A minibinder for a PaaI family thioesterase

Target, from Roseobacteraceae: MTPFEFAQTVFDAQPFTRDLGAELLEASADGVVVALDLAPRHLQQHGIVHGGVLSAMADIALAFAGGLAMGSDAVTSEFKINYIRPVTGAGLLVRAEALGVTKRQAVVQARVFAGEALCCVAQGTIIRV

Starting binder: MLSPSEIVAEFREAVKGKRLSITEILALYKKYKRIAKENGYADSSELGEAIREVLRELLSPFR

In silico complex, binder last:
Amino acid sequence: MTPFEFAQTVFDAQPFTRDLGAELLEASADGVVVALDLAPRHLQQHGIVHGGVLSAMADIALAFAGGLAMGSDAVTSEFKINYIRPVTGAGLLVRAEALGVTKRQAVVQARVFAGEALCCVAQGTIIRV
Amino acid sequence: MLSPSEIVAEFREAVKGKRLSITEILALYKKYKRIAKENGYADSSELGEAIREVLRELLSPFR
Repeated sequence: MTPFEFAQTVFDAQPFTRDLGAELLEASADGVVVALDLAPRHLQQHGIVHGGVLSAMADIALAFAGGLAMGSDAVTSEFKINYIRPVTGAGLLVRAEALGVTKRQAVVQARVFAGEALCCVAQGTIIRV
Repeated sequence: MLSPSEIVAEFREAVKGKRLSITEILALYKKYKRIAKENGYADSSELGEAIREVLRELLSPFR
């Protein structure tokens, strides 16, 4: 089973991720790409994408990138996200890759795009379970 | 029915010369994954990898 197949199986088994509507596009030890086709339920009261949706997408991508880089089941210990600009587009794409890996943890960075615009950057610590 | 090379060629032709939104990229990716499955090819197959290669090219502007 390839790294992508393993990641896809775990990804599809997550009720939260399914309900969010996220799709796994790339997955290997070198990084992941996750996308979201935006729907009205993802919007906040002013009609732009809710920050919680952006942070959920970042967290998912960070956790998968860290887990694949370590070759282990993993969870997010912490991350920071910077919301650079509001999102009004129809879709999100998140790229995440590990910056540093040990047996027990990975430091991972994620970039969130709306169209071609970088709208968030996140960095966090993913730990082995 | 369709061969792996024919499926990949159709995907490449469908995206040729186009500037696609993330939503459009997702729709095309899902379409060609479905076509591959309907022709008996798993996501882990060489065809699945080739479809993901086209996808990676489409996603390269989003770095």

The site is mainly a stretch of the target's strands, with hydrophobic L25, A35 and L93 bordered by acidic E23, E26 and D37. Target F4 and E5 lie on a helix, and A90 and E116 in loops. The binder meets this surface chiefly with its second and third helices and its tail.

All structures and binding outcomes here are computed, not measured. Each mutant is made from the best design so far, called the baseline, and compared with it.

How would you characterise the impact of R19->D + R52->F + L55->Y on the bound state?

Result: It is predicted to be greatly destabilised. In the baseline, binder R19 forms a salt bridge with target E116, while binder R52 and L55 rest on target F4 and L25. Aspartate could repel E116, but the mutant has no reliable pose and the causes cannot be separated.

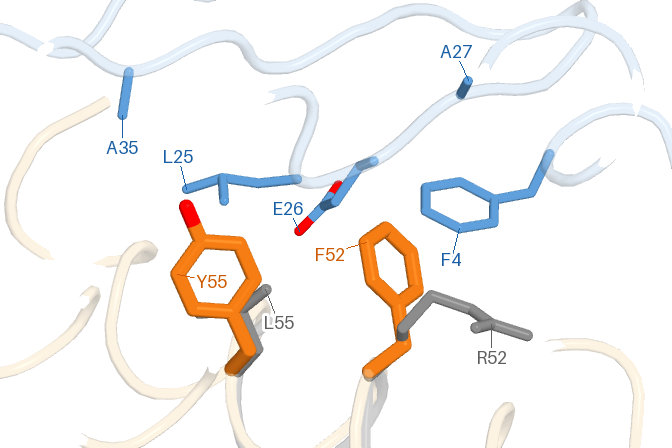
L55->Y and R52->F laid onto the baseline pose near target F4 and L25, with old side chains gray, new ones orange and target residues blue. The close-ups each come from a single predicted structure, whose polar contacts are dashed; the text goes by what most predictions agree on, which may be fewer bonds.

Does R52->L help or harm binding?

Result: It harms predicted binding, and the pose becomes uncertain. Leucine might seem a natural partner for target F4, but it lacks the reach and flat, charged tip that may let arginine lie against the ring.

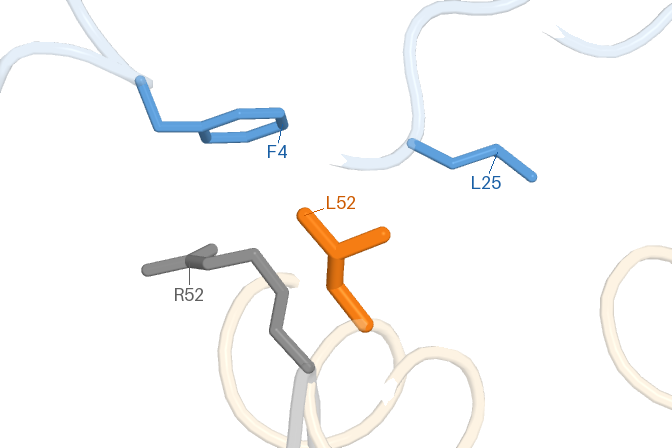
R52->L near target F4 and L25.

How should L26->Q rank against the baseline?

Result: Below it in predicted binding, with no dependable pose. Binder L26, on the second helix, sits against target L25, A35 and D37. A polar amide probably suits this partly hydrophobic spot poorly.

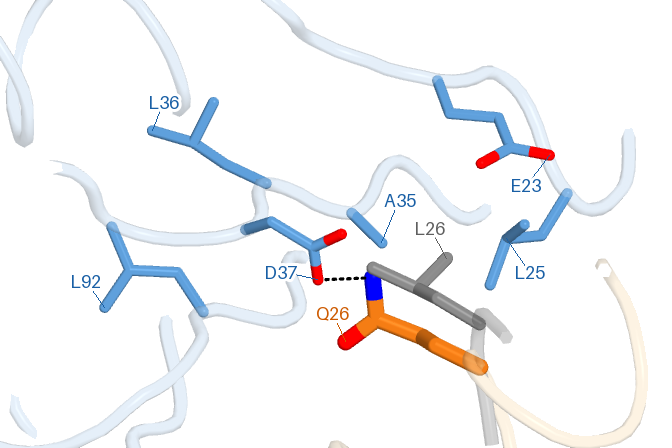
L26->Q near target L25, A35 and D37.

What does L26->W do to the bound state?

Result: The modelled complex is destabilised, and its pose is again unclear. Tryptophan is hydrophobic but much larger than leucine. Together with the glutamine mutant, this suggests that the space over target A35 selects for both size and nonpolar character.

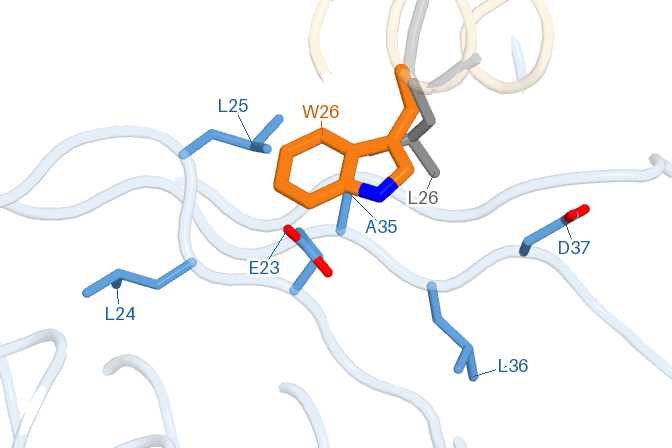
L26->W laid onto the baseline pose near target L25, A35 and D37.

Does T23->S + K30->R + L55->V help or harm?

Result: Neither, really, in the prediction, so the baseline stays. Like threonine, binder S23 hydrogen-bonds to target D37, though its backbone partner shifts from target A90 to G91. Binder R30 adds salt bridges to target E23 and D37, and V55 still touches target L25. Binder L26 and L59 lose L25, however, so gains and losses may cancel.

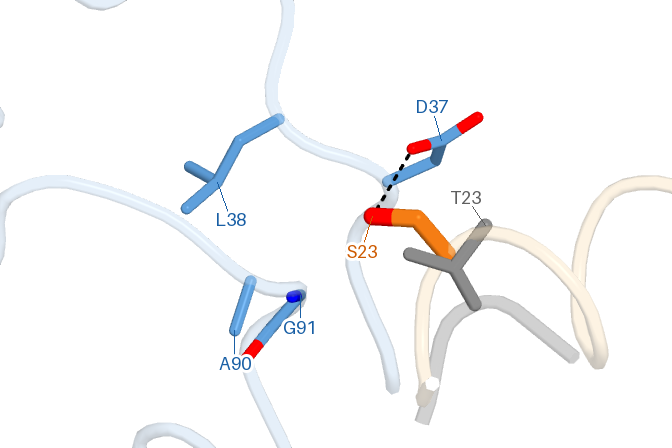
T23->S near target D37, A90 and G91.

Where does D43->S rank?

Result: Far above the baseline in predicted binding, and it becomes the new baseline. Neither residue at this binder loop position makes a lasting target contact. Nearby, binder S45 gains a hydrogen bond to target E5 as S44 loses its contact there. Removing a negative charge near an acidic surface may help, or the loop may settle differently.

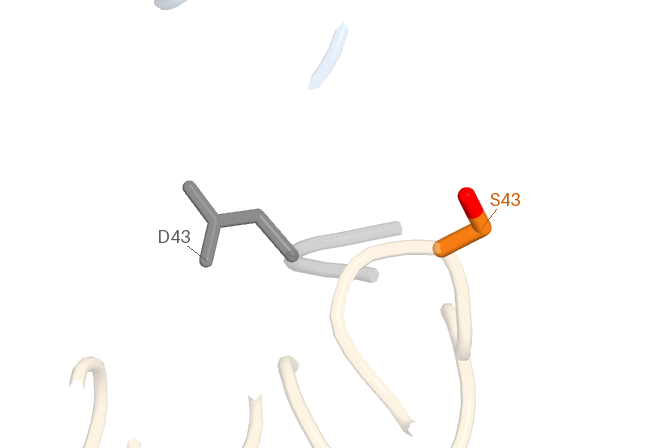
D43->S, with the old binder laid onto the new pose and no target residue close enough to draw.

How does R19->K + I22->Y + Y29->W affect the bound state?

Result: It is predicted to be much less stable, and no pose is convincing. Binder I22 fits against target G91, L92, L93 and G115, Y29 lies on target E23 and L25, and R19 pairs with target E116. Lysine preserves the charge, so crowding by the larger rings is a plausible but untested cause.

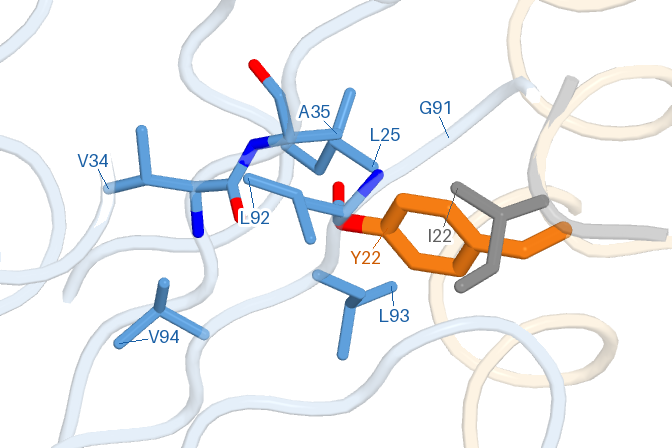
I22->Y laid onto the baseline pose near target G91, L92 and L93.

Is T23->R + R56->T + F62->N a help or a harm?

Result: A large predicted harm, leaving no trustworthy pose. In the baseline, binder T23 bonds to the backbone of target A90, R56 touches target E26, and F62 covers target G115 and E116. A bulky residue at 23, a shorter one at 56 or the lost ring at 62 could each be responsible.

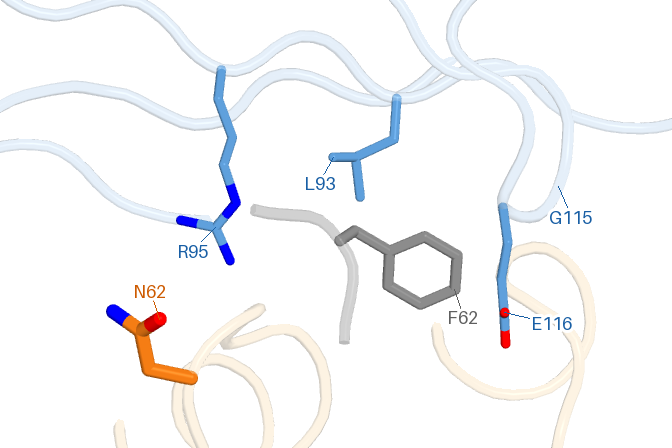
F62->N laid onto the baseline pose near target L93, R95, G115 and E116.

How should T23->V be ranked?

Result: Above the baseline in predicted binding, and it is carried forward. Valine has threonine's shape with a methyl in place of the hydroxyl. The hydrogen bond to target A90 gives way to nonpolar packing on that residue, and binder R56 gains a salt bridge with target E26. The hydroxyl may not have repaid the cost of shedding its water.

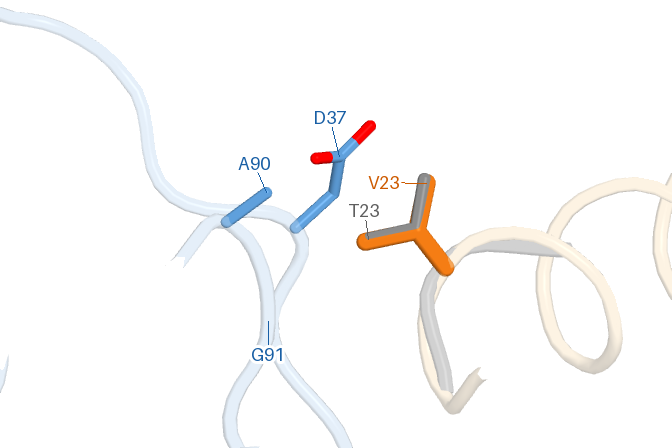
T23->V near target D37, A90 and G91.

What is the impact of P61->R on the bound state?

Result: It is essentially unaltered in the model, and the mutation is not kept. Proline in the binder's tail makes no steady contact, whereas arginine forms a salt bridge with target E116. That gain may be offset as binder R56 loses target E26, S45 loses target E5, and R63 approaches the like-charged target R95.

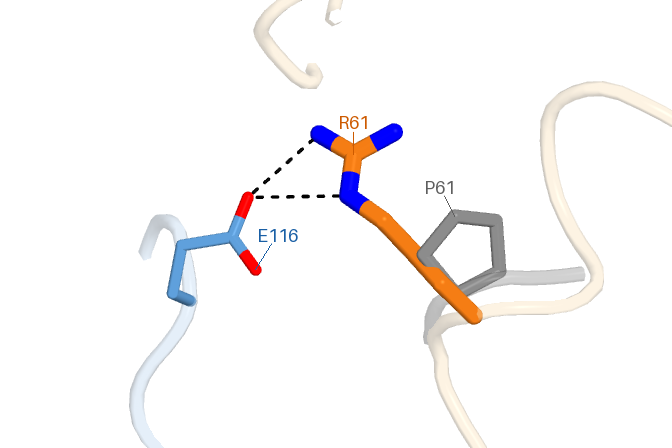
P61->R beside target E116.

Does S5->E + K30->R + K33->Q help or harm?

Result: It greatly harms predicted binding. Binder position 5 stays off the interface. Binder K30 only grazed target E23, and R30 now pairs with both E23 and D37, but Q33 gives up lysine's salt bridge to E23. Binder I22 also loses target G91 and L92. The new charge pairs apparently cannot compensate.

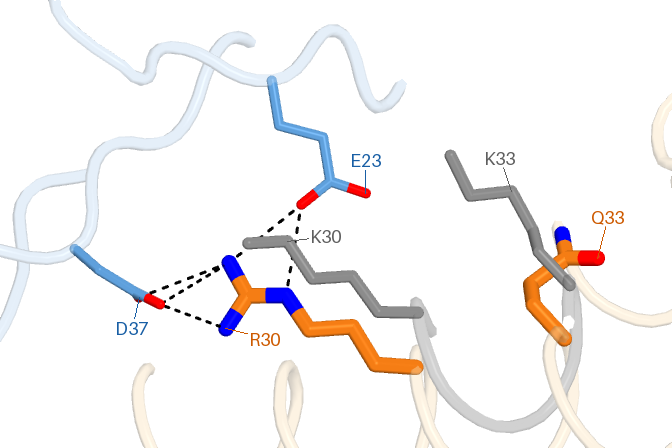
K30->R and K33->Q near target E23 and D37.

Where does V23->T + A27->D + K30->R stand against the baseline?

Result: Far below it in predicted binding. Binder T23 only brushes target A90, where valine packed, and D27 adds negative charge without finding a partner. Binder R30 again bridges target E23 and D37, and I22 again loses target G91 and L92. Arginine may pull the helix out of position, though it was tolerated in an earlier combination.

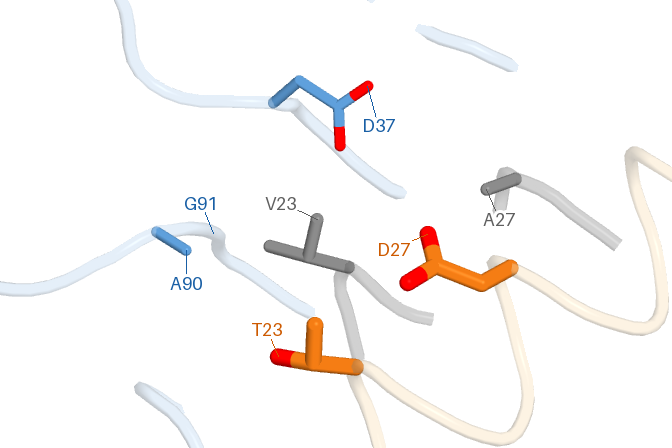
V23->T and A27->D near target D37, A90 and G91.

How would you characterise the bound state with E10->Q + L59->I + P61->R?

Result: It is predicted to be stabilised, and all three mutations enter the baseline. Binder I59, on the third helix, keeps leucine's contact with target L25 and backbone bond to target R95, and adds packing on target V33 and L93. Binder R61 pairs with target E116, while position 10 makes no steady contact. Since P61->R alone changed little, isoleucine's fit is an attractive explanation, but no mutant isolates it.

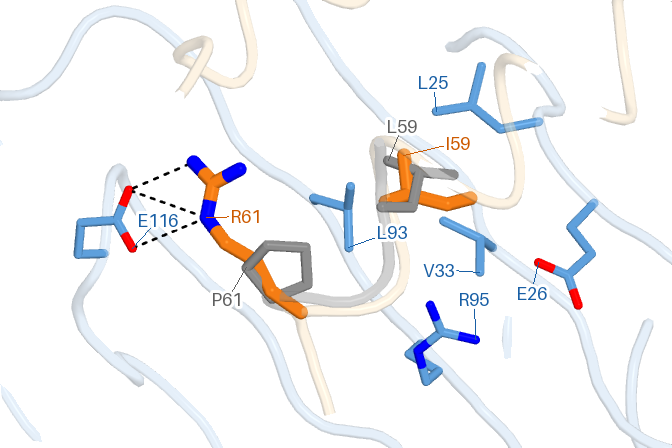
L59->I and P61->R near target L25, V33, L93, R95 and E116.

Does R52->K help or harm?

Result: It harms predicted binding severely. Lysine keeps the charge and still touches target F4, yet binder L26 loses target E23 and L36, and Y29 also loses E23. With the leucine mutant, this suggests that arginine's particular shape helps seat the binder.

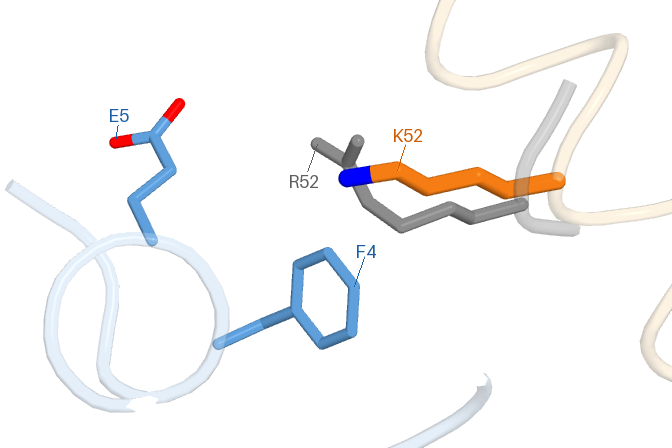
R52->K near target F4 and E5.

How should V23->T + I59->L + R61->P rank?

Result: Far below the baseline in predicted binding. These reversions restore binder T23's hydrogen bond to target A90, but L59 loses target V33 and L93, and P61 cannot pair with target E116. Binder F62 shifts from target F113 to G115. The drop supports the replaced residues as a group.

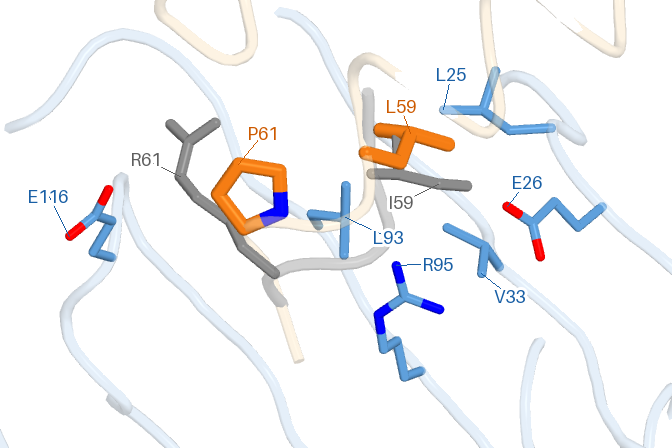
I59->L and R61->P near target L25, V33, L93 and E116.

What does L55->M do to the bound state?

Result: Its predicted stability is about the same, so leucine stays. Both side chains rest on target L25, suggesting that this third-helix position accepts some variety among medium-sized hydrophobic residues.

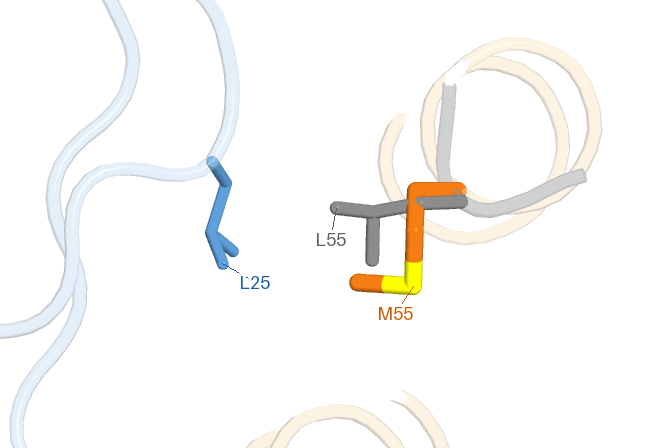
L55->M beside target L25.

Is R52->K + I59->T + R63->Y helpful or harmful?

Result: Very harmful in the prediction, with no credible pose. Lysine at 52 was already costly alone, and threonine brings a hydroxyl to the hydrophobic patch of target L25, V33 and L93. Binder R63 sat near the like-charged target R95 and made a backbone bond with target R111, but any effect of replacing it is masked.

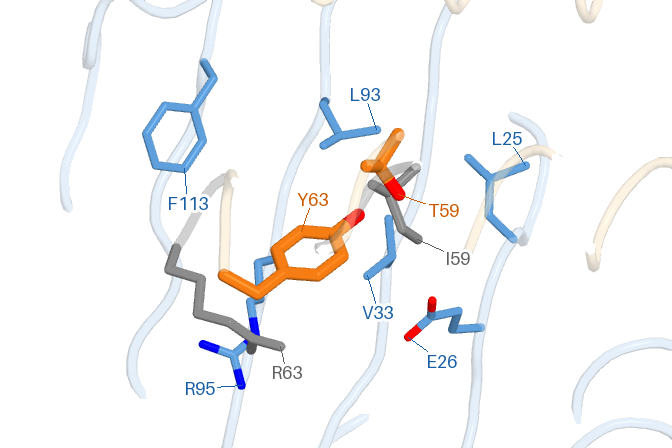
R63->Y and I59->T near target L25, V33, L93 and R95.

Where does V23->K + S44->N + R52->F rank?

Result: Far below the baseline in predicted binding. The binder adopts a different pose, with F52 leaving target F4 for target V33, L93, R95 and F113. Binder K23 and N44 merely skim target D37 and D30, replacing packing on target A90 and E5. The ring's new contacts seem to come at the expense of the original interface.

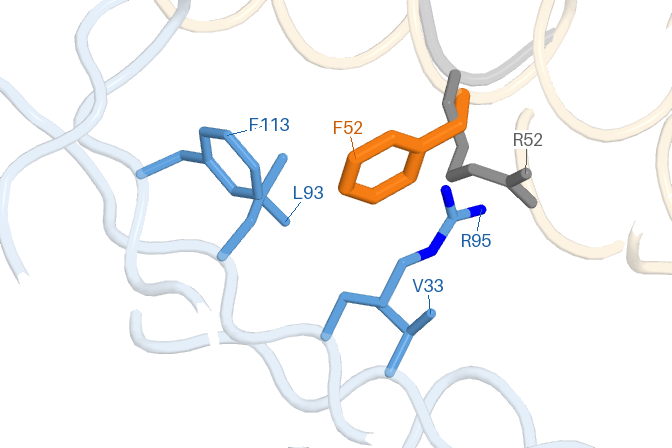
R52->F near target V33, L93, R95 and F113, with the old binder laid onto the new pose.

How does R19->H + R52->M + F62->Y affect the bound state?

Result: It is predicted to be strongly destabilised. Binder H19 reduces the salt bridge with target E116 to a hydrogen bond. Binder M52 still touches target F4 and adds E26, while Y62 keeps phenylalanine's contacts with target L93, R95 and F113. Losing the arginines is the likelier cause, though their shares are unknown.

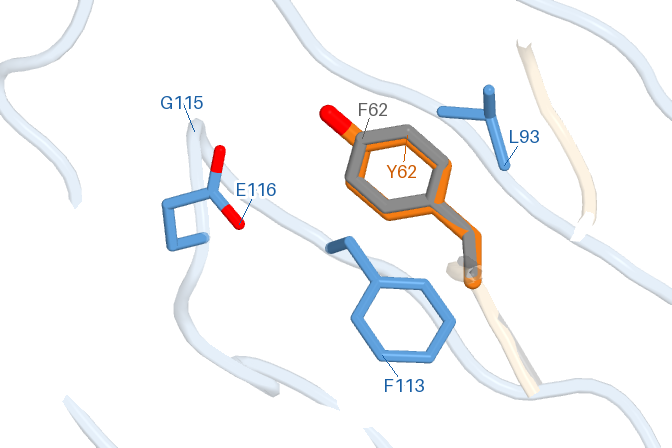
F62->Y near target L93, F113, G115 and E116.

The best design carries E10->Q + T23->V + D43->S + L59->I + P61->R. It has a confidently modelled interface and is predicted to bind far better than the starting binder.

Final binder: MLSPSEIVAQFREAVKGKRLSIVEILALYKKYKRIAKENGYASSSELGEAIREVLRELISRFR

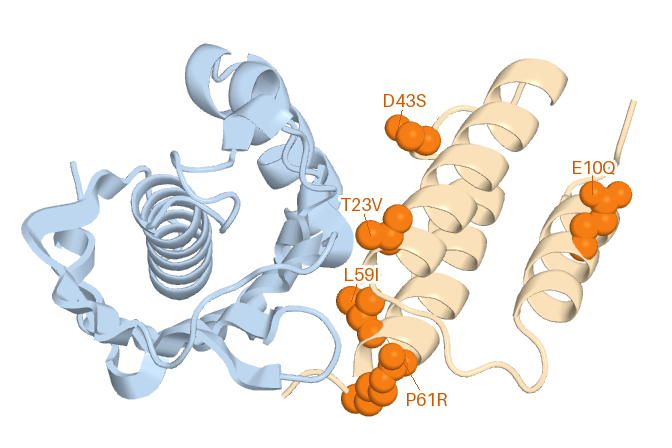
The final complex, with the target pale blue, the binder pale orange and side chains that differ from the start as orange spheres.

The predictions favor compact hydrophobic side chains along the target's strands and adjoining loop: binder L26 over target L25 and A35, V23 on target A90, and leucine or methionine at 55 on target L25. Binder I22 and I59 against target L93, and the F62 ring on target F113, complete this surface, though they were changed only in combinations.

Around that core, the predictions favor arginine at binder 52 against target F4, and serine over aspartate at 43. The best design also pairs binder K33 with target E23, and R19 and R61 with target E116. They argue against replacing R52, even with lysine, against polar or oversized residues at 26, and against adding salt bridges at the expense of hydrophobic packing.